The target is a biotin-requiring enzyme from Zunongwangia, possibly just one domain of it.

Target sequence: MLKFLAKLFQLSEKRNNTNAHLENLTPTGEKALITAPEIKGESEFKVSEILIENEGKAAKGQVICSLESKSLSFELESFENAILRWKCKKGDIVKTDDEIVEIELIK

Starting antibody Fv, numbered sequentially along each chain: VH: EVQLVESGGGLVRPGRSLRLSCTVSGFSLSTLSISWVRQAPGKGLEWISFILREGFGYTKEYAASVKGRFTISRDDSKNIAYLQMNSLKTEDTAVYYCTRARFFKFEDNIPPIFVVWGQGTTVTVSS VL: DIQMTQSPSSLSASVGDRVTITCRTSQDIYELLAWYQQKPGKAPKLLIFDADNLETGVPSRFSGSGSGTVFTLTISSLQPEDFAAYYCQQSFSSTVTFGQGTRLEIK

A model of the two together, with the target as the first chain:
């Protein structure tokens, strides 16, 4: 079960030092889709928080949302500086591979 | 990238108080959970306390060695976390590190790991 | 509290050597173990989490393994910058504990 949480941390594996001045960064056109993870023993999660507004910018490593089940709560982080386009909302129930957010990288 | 800078260390006598600050930049502190870890001279690492972000109710935990004497807190509007250290003892002498904690919550358990560390601030408790 | 015992407490090795450091726990912690490196005068740095997952930016010569109560950190070909102290940390309990440390010195 808990070993699958390591997959979530790997989603942010490409690490660069980035600054916090996101207002000067522009879209690159490169996109990625973040989906609900597979966690052994857990079949579905509620989206408990969305911390960045739709079309908002997130920095690499910034917490963007949280998911919770009966026994487990955890955070998702953006793995790059990105603009977020949400595919879910607070309170939604998501299952493995359901779409959470599309990110578009910014530089 | 998040950066953490500790301040407020110094030389104090036993029984006195000291407040450490952890200034956060790069991210808003409101999106981070914070921990303190210390290291006595020539010794290993000892976890002291953590405070979760608002979304997890600002949940706090303390090591047994400091519970009742130390208080962790945060001011998200200022991007500063604090460690209030009261009734200091000579065994509290250490370098104190502010860290960003990454965690998950499983039932009643919150097992953190420490993914970003500040440079540390030195506290010396001596008569 | 979960007691963590590292072995050896110190070792000397040469550049290019393969080294292994062991961490033993007083109870089953599944795979929930992290490894940290600390160079003299510097803050610790996370190397490995969940026993075998490399943190972003950590060289691939570092690897971890183990589960339950016995865990290892391996450096496959020692480099000059790897001479440091190494600490294990159980990430199973809210009452966090670290191993006593292993000092790796140049021979």
């Amino acid at each position: 079960m808990l070993k699958f949480l390591a997959k979530l941390f790997q989603l942010s594996e490409k690490r660069n030092n980035t600054n916090a001045h996101l207002e000067n960064l522009t879209p690159t056109g490169e996109k990625a889709l973040i989906t609900a993870p597979e966690i052994k023993g857990e079949s579905e999660f509620k989206v408990s928080e969305i911390l960045i507004e739709n079309e908002g910018k997130a920095a690499k490593g910034q917490v963007i949302c949280s998911l919770e089940s009966k026994s487990l709560s955890f955070e998702l982080e953006s793995f790059e500086n990105a603009i977020l386009r949400w595919k879910c909302k607070k309170g939604d129930i998501v299952k493995t591979d359901d779409e959470i957010v599309e990110i578009e990288l910014i530089k | 990238e998040v950066q953490l800078v500790e301040s407020g260390g110094g030389l104090v006598r036993p029984g006195r108080s000291l407040r450490l600050s952890c200034t956060v930049s790069g991210f808003s502190l409101s999106t981070l959970s914070i921990s303190w870890v210390r290291q006595a001279p020539g010794k290993g690492l000892e976890w002291i306390s953590f405070i979760l972000r608002e979304g997890f109710g600002y949940t706090k935990e303390y090591a047994a060695s400091v519970k009742g004497r130390f208080t962790i807190s945060r001011d998200d509007s200022k991007n500063i976390a604090y460690l209030q250290m009261n009734s200091l003892k000579t065994e509290d002498t250490a370098v104190y590190y502010c860290t960003r904690a990454r965690f998950f919550k499983f039932e009643d358990n919150i097992p953190p790991i420490f993914v970003v560390w500040g440079q540390g601030t030195t506290v010396t408790v001596s008569s | 509290d979960i007691q963590m015992t590292q072995s050896p407490s110190s070792l000397s090795a040469s550049v290019g050597d393969r080294v292994t450091i062991t961490c033993r726990t007083s109870q089953d912690i599944y795979e929930l173990l992290a490894w940290y490196q600390q160079k003299p005068g510097k803050a610790p740095k996370l190397l490995i989490f969940d026993a075998d997952n490399l943190e972003t930016g950590v060289p691939s010569r570092f690897s971890g393994s183990g589960s339950g109560t016995v865990f290892t950190l391996t450096i496959s070909s020692l480099q000059p910058e790897d001479f440091a102290a190494y600490y294990c940390q159980q990430s199973f309990s809210s009452t966090v504990t670290f191993g006593q440390g292993t000092r790796l010195e140049i021979k």

All structures and binding effects described here were inferred by computation, not observed in experiments.

## Variant 1

The starting design, our first template, received three changes: heavy-chain F to L at position 56, heavy-chain R to Y at 102, and light-chain D to P at 52. F56 had rested against target S73 and E75, while R102 and D52 formed salt bridges with target E77 and K3, respectively.

Predicted binding was much weaker, and no reliable complex emerged. Losing those charge pairs may have hurt, though the changes were not tested separately.

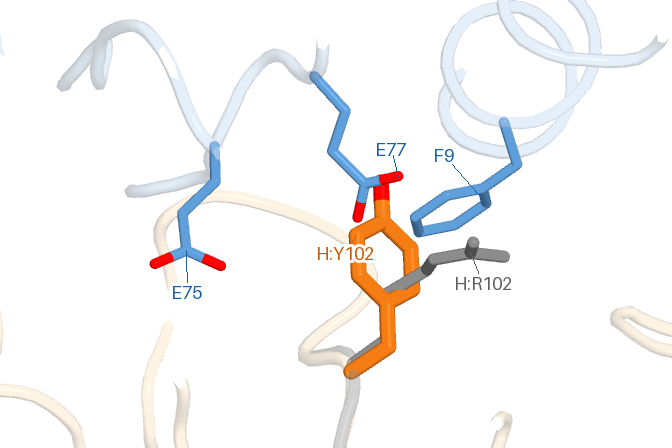
Heavy-chain R to Y at 102, overlaid on the template's pose near target F9, E75 and E77, with the old side chain gray, the new orange and the target blue. The close-ups each come from a single predicted structure, whose polar contacts are dashed; a bond that most other predictions lack is treated as absent in the text.

## Variant 2

Next came heavy-chain G to M at position 26 and K to Y at 105. G26 had no consistent contact, while K105 in CDR-H3 shared a backbone hydrogen bond with target strand residue S73.

This variant fell far behind in the prediction, without a dependable pose. Tyrosine could make the same backbone bond, so the contacts alone did not explain the loss.

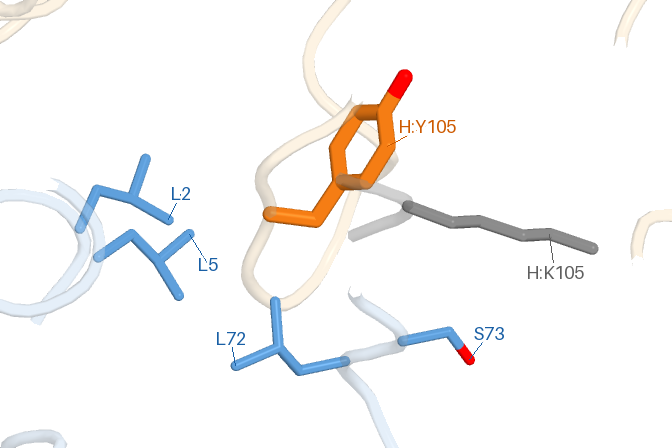
Heavy-chain K to Y at 105, overlaid on the template's pose near target L2, L5, L72 and S73.

## Variant 3

Two conservative heavy-chain changes followed: R to K at position 100 and F to Y at 106. R100 had paired with target E77 and hydrogen-bonded to the G61 backbone; F106 lay against target M1 and S71.

Predicted binding was essentially unchanged, so the template stayed. The pose shifted, and Y106 packed only against S71. K100 preserved arginine's interactions, suggesting that either positive side chain could serve.

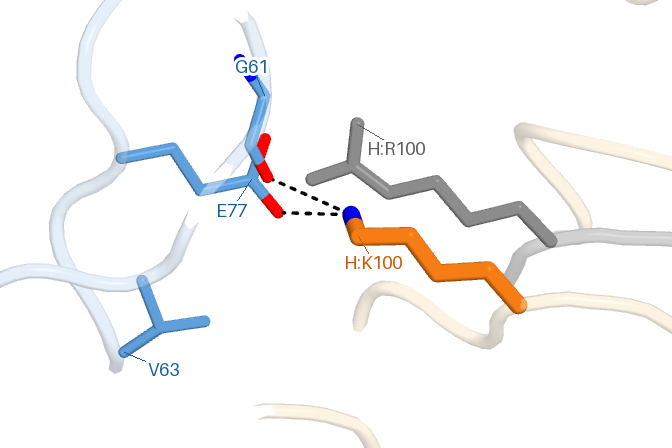
Heavy-chain R to K at 100, with target G61, V63 and E77.

## Variant 4

The sole change was light-chain L to F at position 32, in CDR-L1, where leucine had nestled against target L2.

By the model, this variant was far less likely to bind, and its placement was uncertain. Both residues are hydrophobic, so the larger, rigid ring probably fitted poorly.

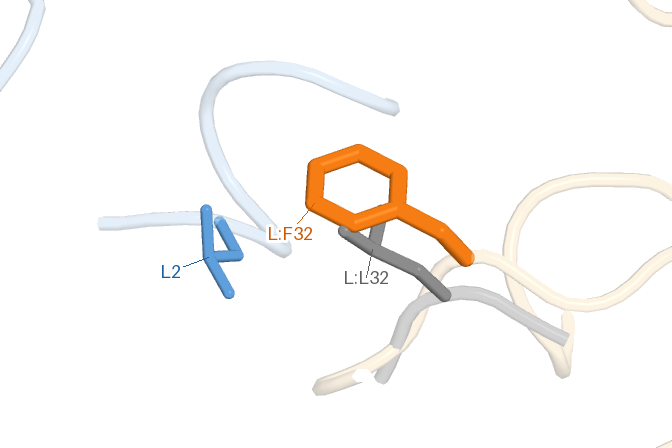
Light-chain L to F at 32, with target L2.

## Variant 5

Here we had heavy-chain R to L at position 53, in CDR-H2. The arginine had formed salt bridges with E49 and E75 on the target's strands.

Predicted binding was sharply reduced, leaving no trustworthy pose. Leucine offers neither charge nor hydrogen bonds, and presumably left those glutamates without their partner.

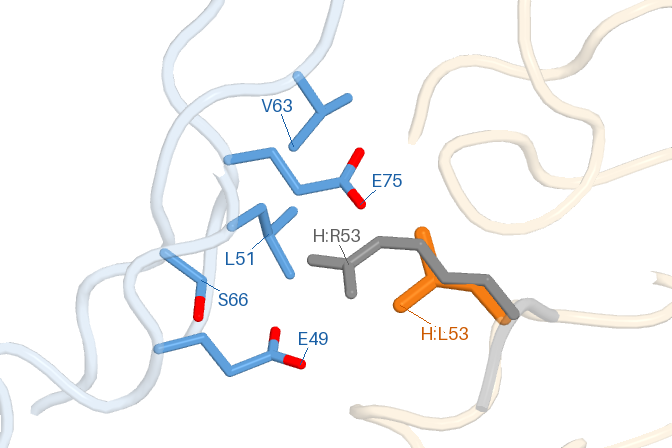
Heavy-chain R to L at 53, overlaid on the template's pose near target E49, E75 and their neighbors.

## Variant 6

This variant combined heavy-chain G to R at position 26, F to L at 27, and F to L at 104. G26 lacked a steady partner. F27 had covered target loop residues A59, G61 and Q62, and F104 had packed against target L2, L5 and L72.

It was predicted to bind much worse, with no convincing complex. The smaller leucines may have covered those surfaces poorly, although replacing glycine could also have strained CDR-H1.

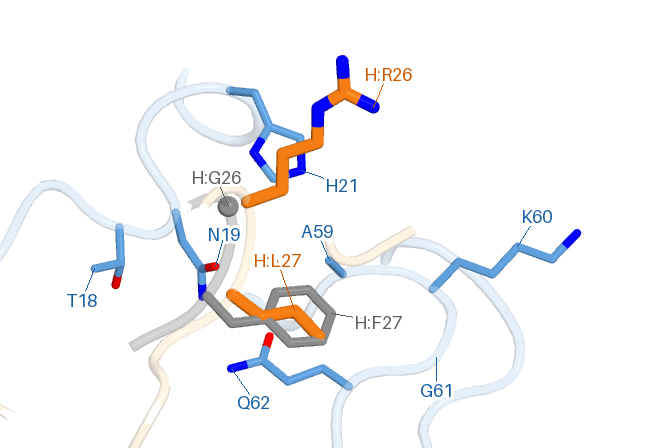
Heavy-chain F to L at 27 and G to R at 26, with target residues including A59, G61 and Q62.

## Variant 7

The changes were heavy-chain F to T at position 56, heavy-chain E to N at 107, and light-chain D to R at 52. F56 had lain against target S73 and E75, E107 had bonded backbone to backbone with target S71, and D52 had paired with target K3.

The prediction put this variant far behind and could not place it confidently. Possible causes included the missing ring and a positive charge facing K3.

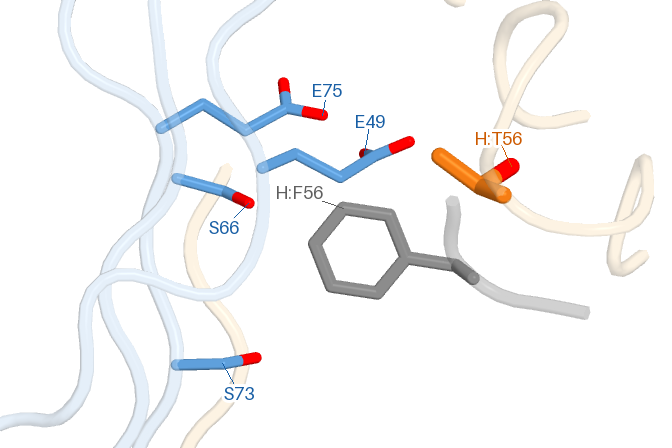
Heavy-chain F to T at 56, with target E49, S66, S73 and E75.

## Variant 8

Heavy-chain K to F at position 105 came with light-chain N to Y at 53. K105 had provided the backbone bond to target S73; N53 only grazed target A6 and Q10.

Predicted binding was far weaker, with the pose unresolved. As in variant 2, a ring at 105 may have been unsuitable, but each time another change accompanied it.

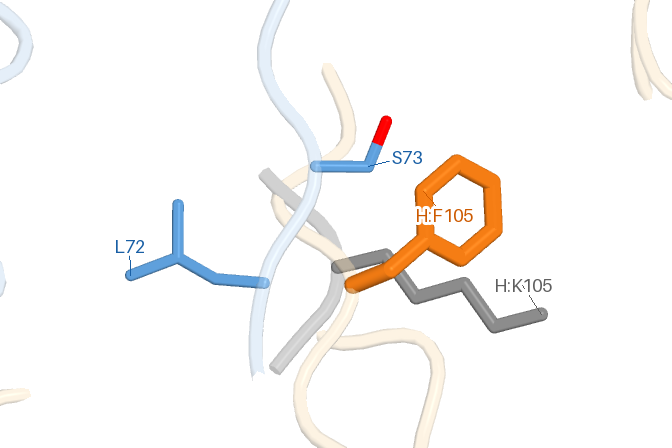
Heavy-chain K to F at 105, with target L72 and S73.

## Variant 9

We then had heavy-chain E to Y at position 107 alone. This CDR-H3 glutamate had held target S71 through a backbone hydrogen bond.

Predicted binding improved, and this became the template. Y107 kept that bond and also packed against S71. Its ring probably added useful contact where the glutamate side chain had offered little.

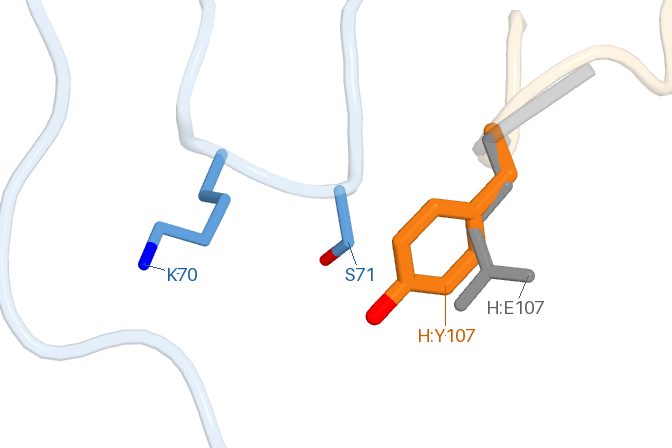
Heavy-chain E to Y at 107, with target K70 and S71.

## Variant 10

Onto that template went heavy-chain F to Y at position 103, light-chain Y to F at 30, and light-chain D to E at 50. F103 had leaned on target E75 and Y30 on target L2. D50 had packed against helical target A6 and hydrogen-bonded to its backbone.

Binding was predicted to be much worse, and no credible pose remained. These modest changes may have disturbed a close fit, but none could be singled out.

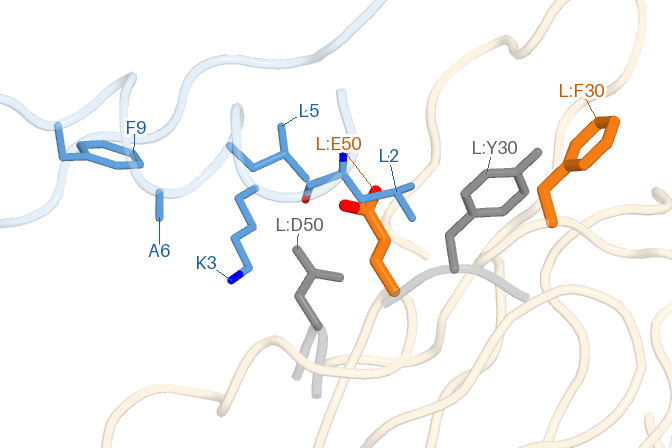
Light-chain D to E at 50 and Y to F at 30, with target L2, K3, L5, A6 and F9.

## Variant 11

This one carried heavy-chain F to Q at position 56, heavy-chain F to D at 104, and light-chain E to K at 31. F56 had contacted target S73 and E75, F104 sat among target L2, L5 and L72, and E31 brushed target K3.

The model made binding far less likely and found no secure placement. Burying aspartate among leucines was a plausible cause, alongside the lost ring at 56 and possible repulsion from K3.

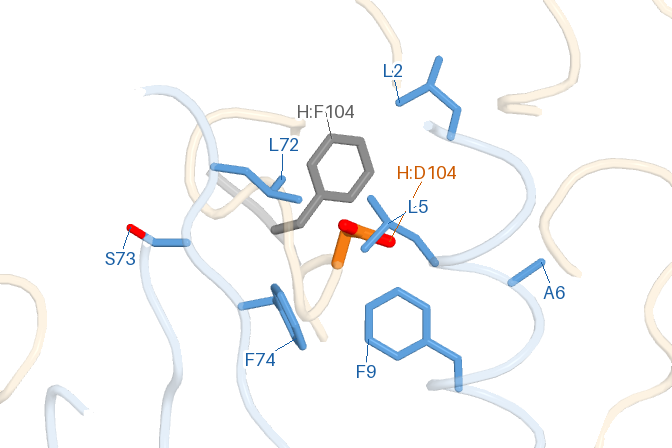
Heavy-chain F to D at 104, overlaid on the template's pose near target residues including L2, L5 and L72.

## Variant 12

Next were heavy-chain S to G at position 28, in CDR-H1, and P to F at 111, in CDR-H3. Neither original residue had consistently touched the target.

The pair came out ahead in the prediction and was carried forward. G28 still had no steady contact, and F111 only skimmed target L2. Light-chain N53 gained packing against target K7, while heavy-chain F104 lost it against L72. These contacts explained little; altered loop shape or flexibility may have helped.

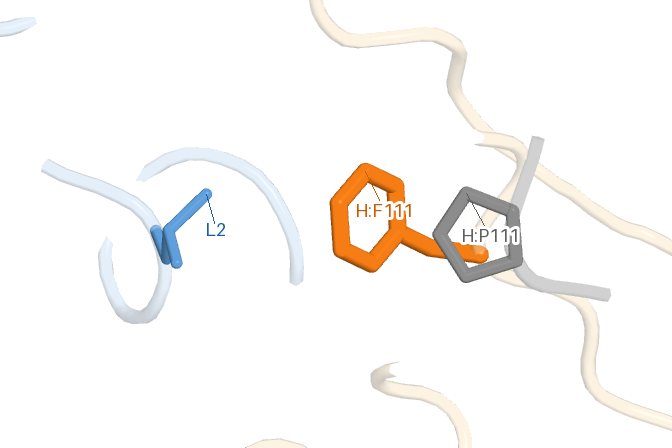
Heavy-chain P to F at 111, with target L2.

## Variant 13

Heavy-chain G to N at position 26 and G to L at 55 were combined with light-chain L to I at 54. G55 had lightly touched target E49; the others had no lasting contact in this template.

Predicted binding was greatly reduced. L55 packed against E49, N26 grazed target T18 and H21, and I54 brushed target Q10. However, heavy-chain F56 lost its packing on S73, and light-chain N53 on K7. Replacing the flexible glycines may have distorted their loops.

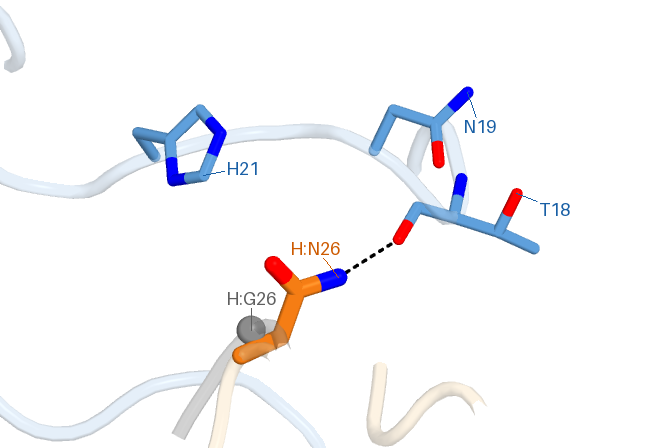
Heavy-chain G to N at 26, with target T18, N19 and H21.

## Variant 14

The heavy chain received S to R at position 30, F to Y at 56, and F to Y at 106. S30 had no regular partner, F56 rested on target S73 and E75, and F106 touched target M1, L2 and S71.

Predicted binding was stronger, making this the new template. R30 hydrogen-bonded to the target's L51 backbone, and Y56 kept its packing while adding a hydrogen bond to S73. Y106 retained M1 and S71 but lost L2, and light-chain N53 no longer packed against K7. The new hydrogen bonds may have helped, though no change was isolated.

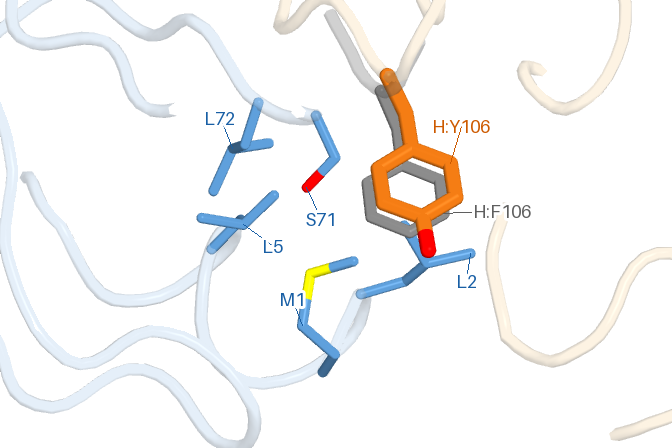
Heavy-chain F to Y at 106, with target M1, L2, L5, S71 and L72.

## Variant 15

The single change was heavy-chain R to S at position 53, replacing the partner of target E49 and E75.

This variant was predicted to bind far worse and had no reliable pose. With both polar serine and hydrophobic leucine faring poorly, the site appeared to need a long, positively charged side chain.

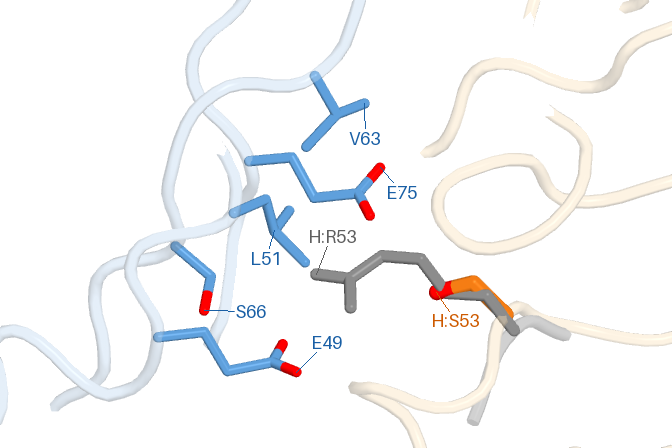
Heavy-chain R to S at 53, overlaid on the template's pose near target E49, E75 and their neighbors.

## Variant 16

Here the heavy-chain changes were Y to F at position 56, A to I at 101, and I to T at 113. Y56 had packed against target S73 and E75 and hydrogen-bonded to S73; the others had no sustained contact.

The prediction came out about level, and the template was retained. F56 kept the packing without the hydrogen bond, while I101 and T113 still lacked steady partners. Unless those changes compensated, the ring probably mattered more than its hydroxyl.

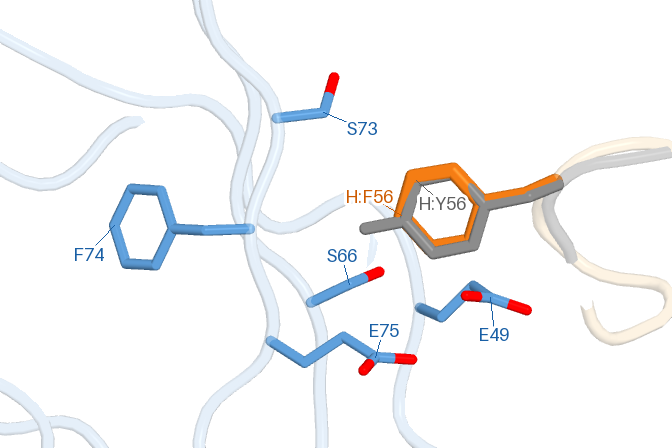
Heavy-chain Y to F at 56, with target E49, S66, S73, F74 and E75.

## What the target asked for

Variant 14 was the best overall, with a confidently modelled interface and much stronger predicted binding than the start. Its changes all lay in the heavy chain, leaving G28, R30, Y56, Y106, Y107 and F111.

Its sequence: VH: EVQLVESGGGLVRPGRSLRLSCTVSGFGLRTLSISWVRQAPGKGLEWISFILREGYGYTKEYAASVKGRFTISRDDSKNIAYLQMNSLKTEDTAVYYCTRARFFKYYDNIFPIFVVWGQGTTVTVSS VL: DIQMTQSPSSLSASVGDRVTITCRTSQDIYELLAWYQQKPGKAPKLLIFDADNLETGVPSRFSGSGSGTVFTLTISSLQPEDFAAYYCQQSFSSTVTFGQGTRLEIK

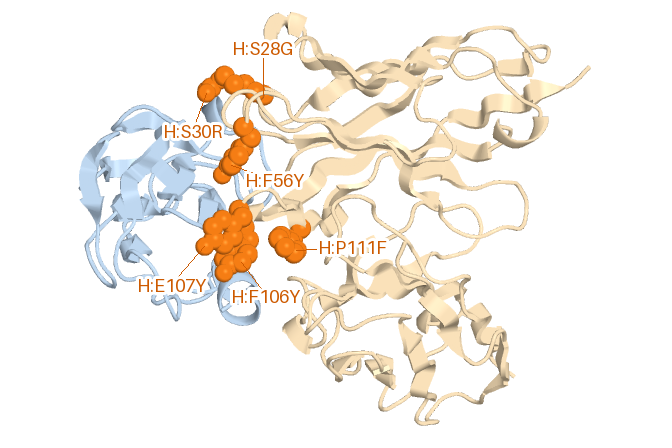
The whole final complex, with the target pale blue, the binder pale orange and changed side chains as orange spheres.

The predictions favored positive charges facing the target's acidic strands: heavy-chain R53 most clearly, against E49 and E75, with R102 and either R or K at 100 against E77. They also favored backbone pairing from heavy-chain K105 and Y107 to target S73 and S71, with tyrosine preferred over glutamate at 107.

Around these bonds, the favored designs kept heavy-chain rings: F27 on the target's A59–Q62 loop, F or Y at 56 on S73 and E75, F103 on E75, F104 on L5, and F or Y at 106 near M1 and S71. The best also had heavy-chain R30 reaching the target's L51 backbone, and light-chain E31 and D50 against the helix at K3 and A6.

The clearest things to avoid, by the model, were removing the charge at heavy-chain 53 and putting phenylalanine at light-chain 32. More tentatively, since these changes came in combinations, the predictions argued against replacing light-chain D52 or heavy-chain G26, adding a ring at heavy-chain 105, or giving up the rings at heavy-chain 56 and 104.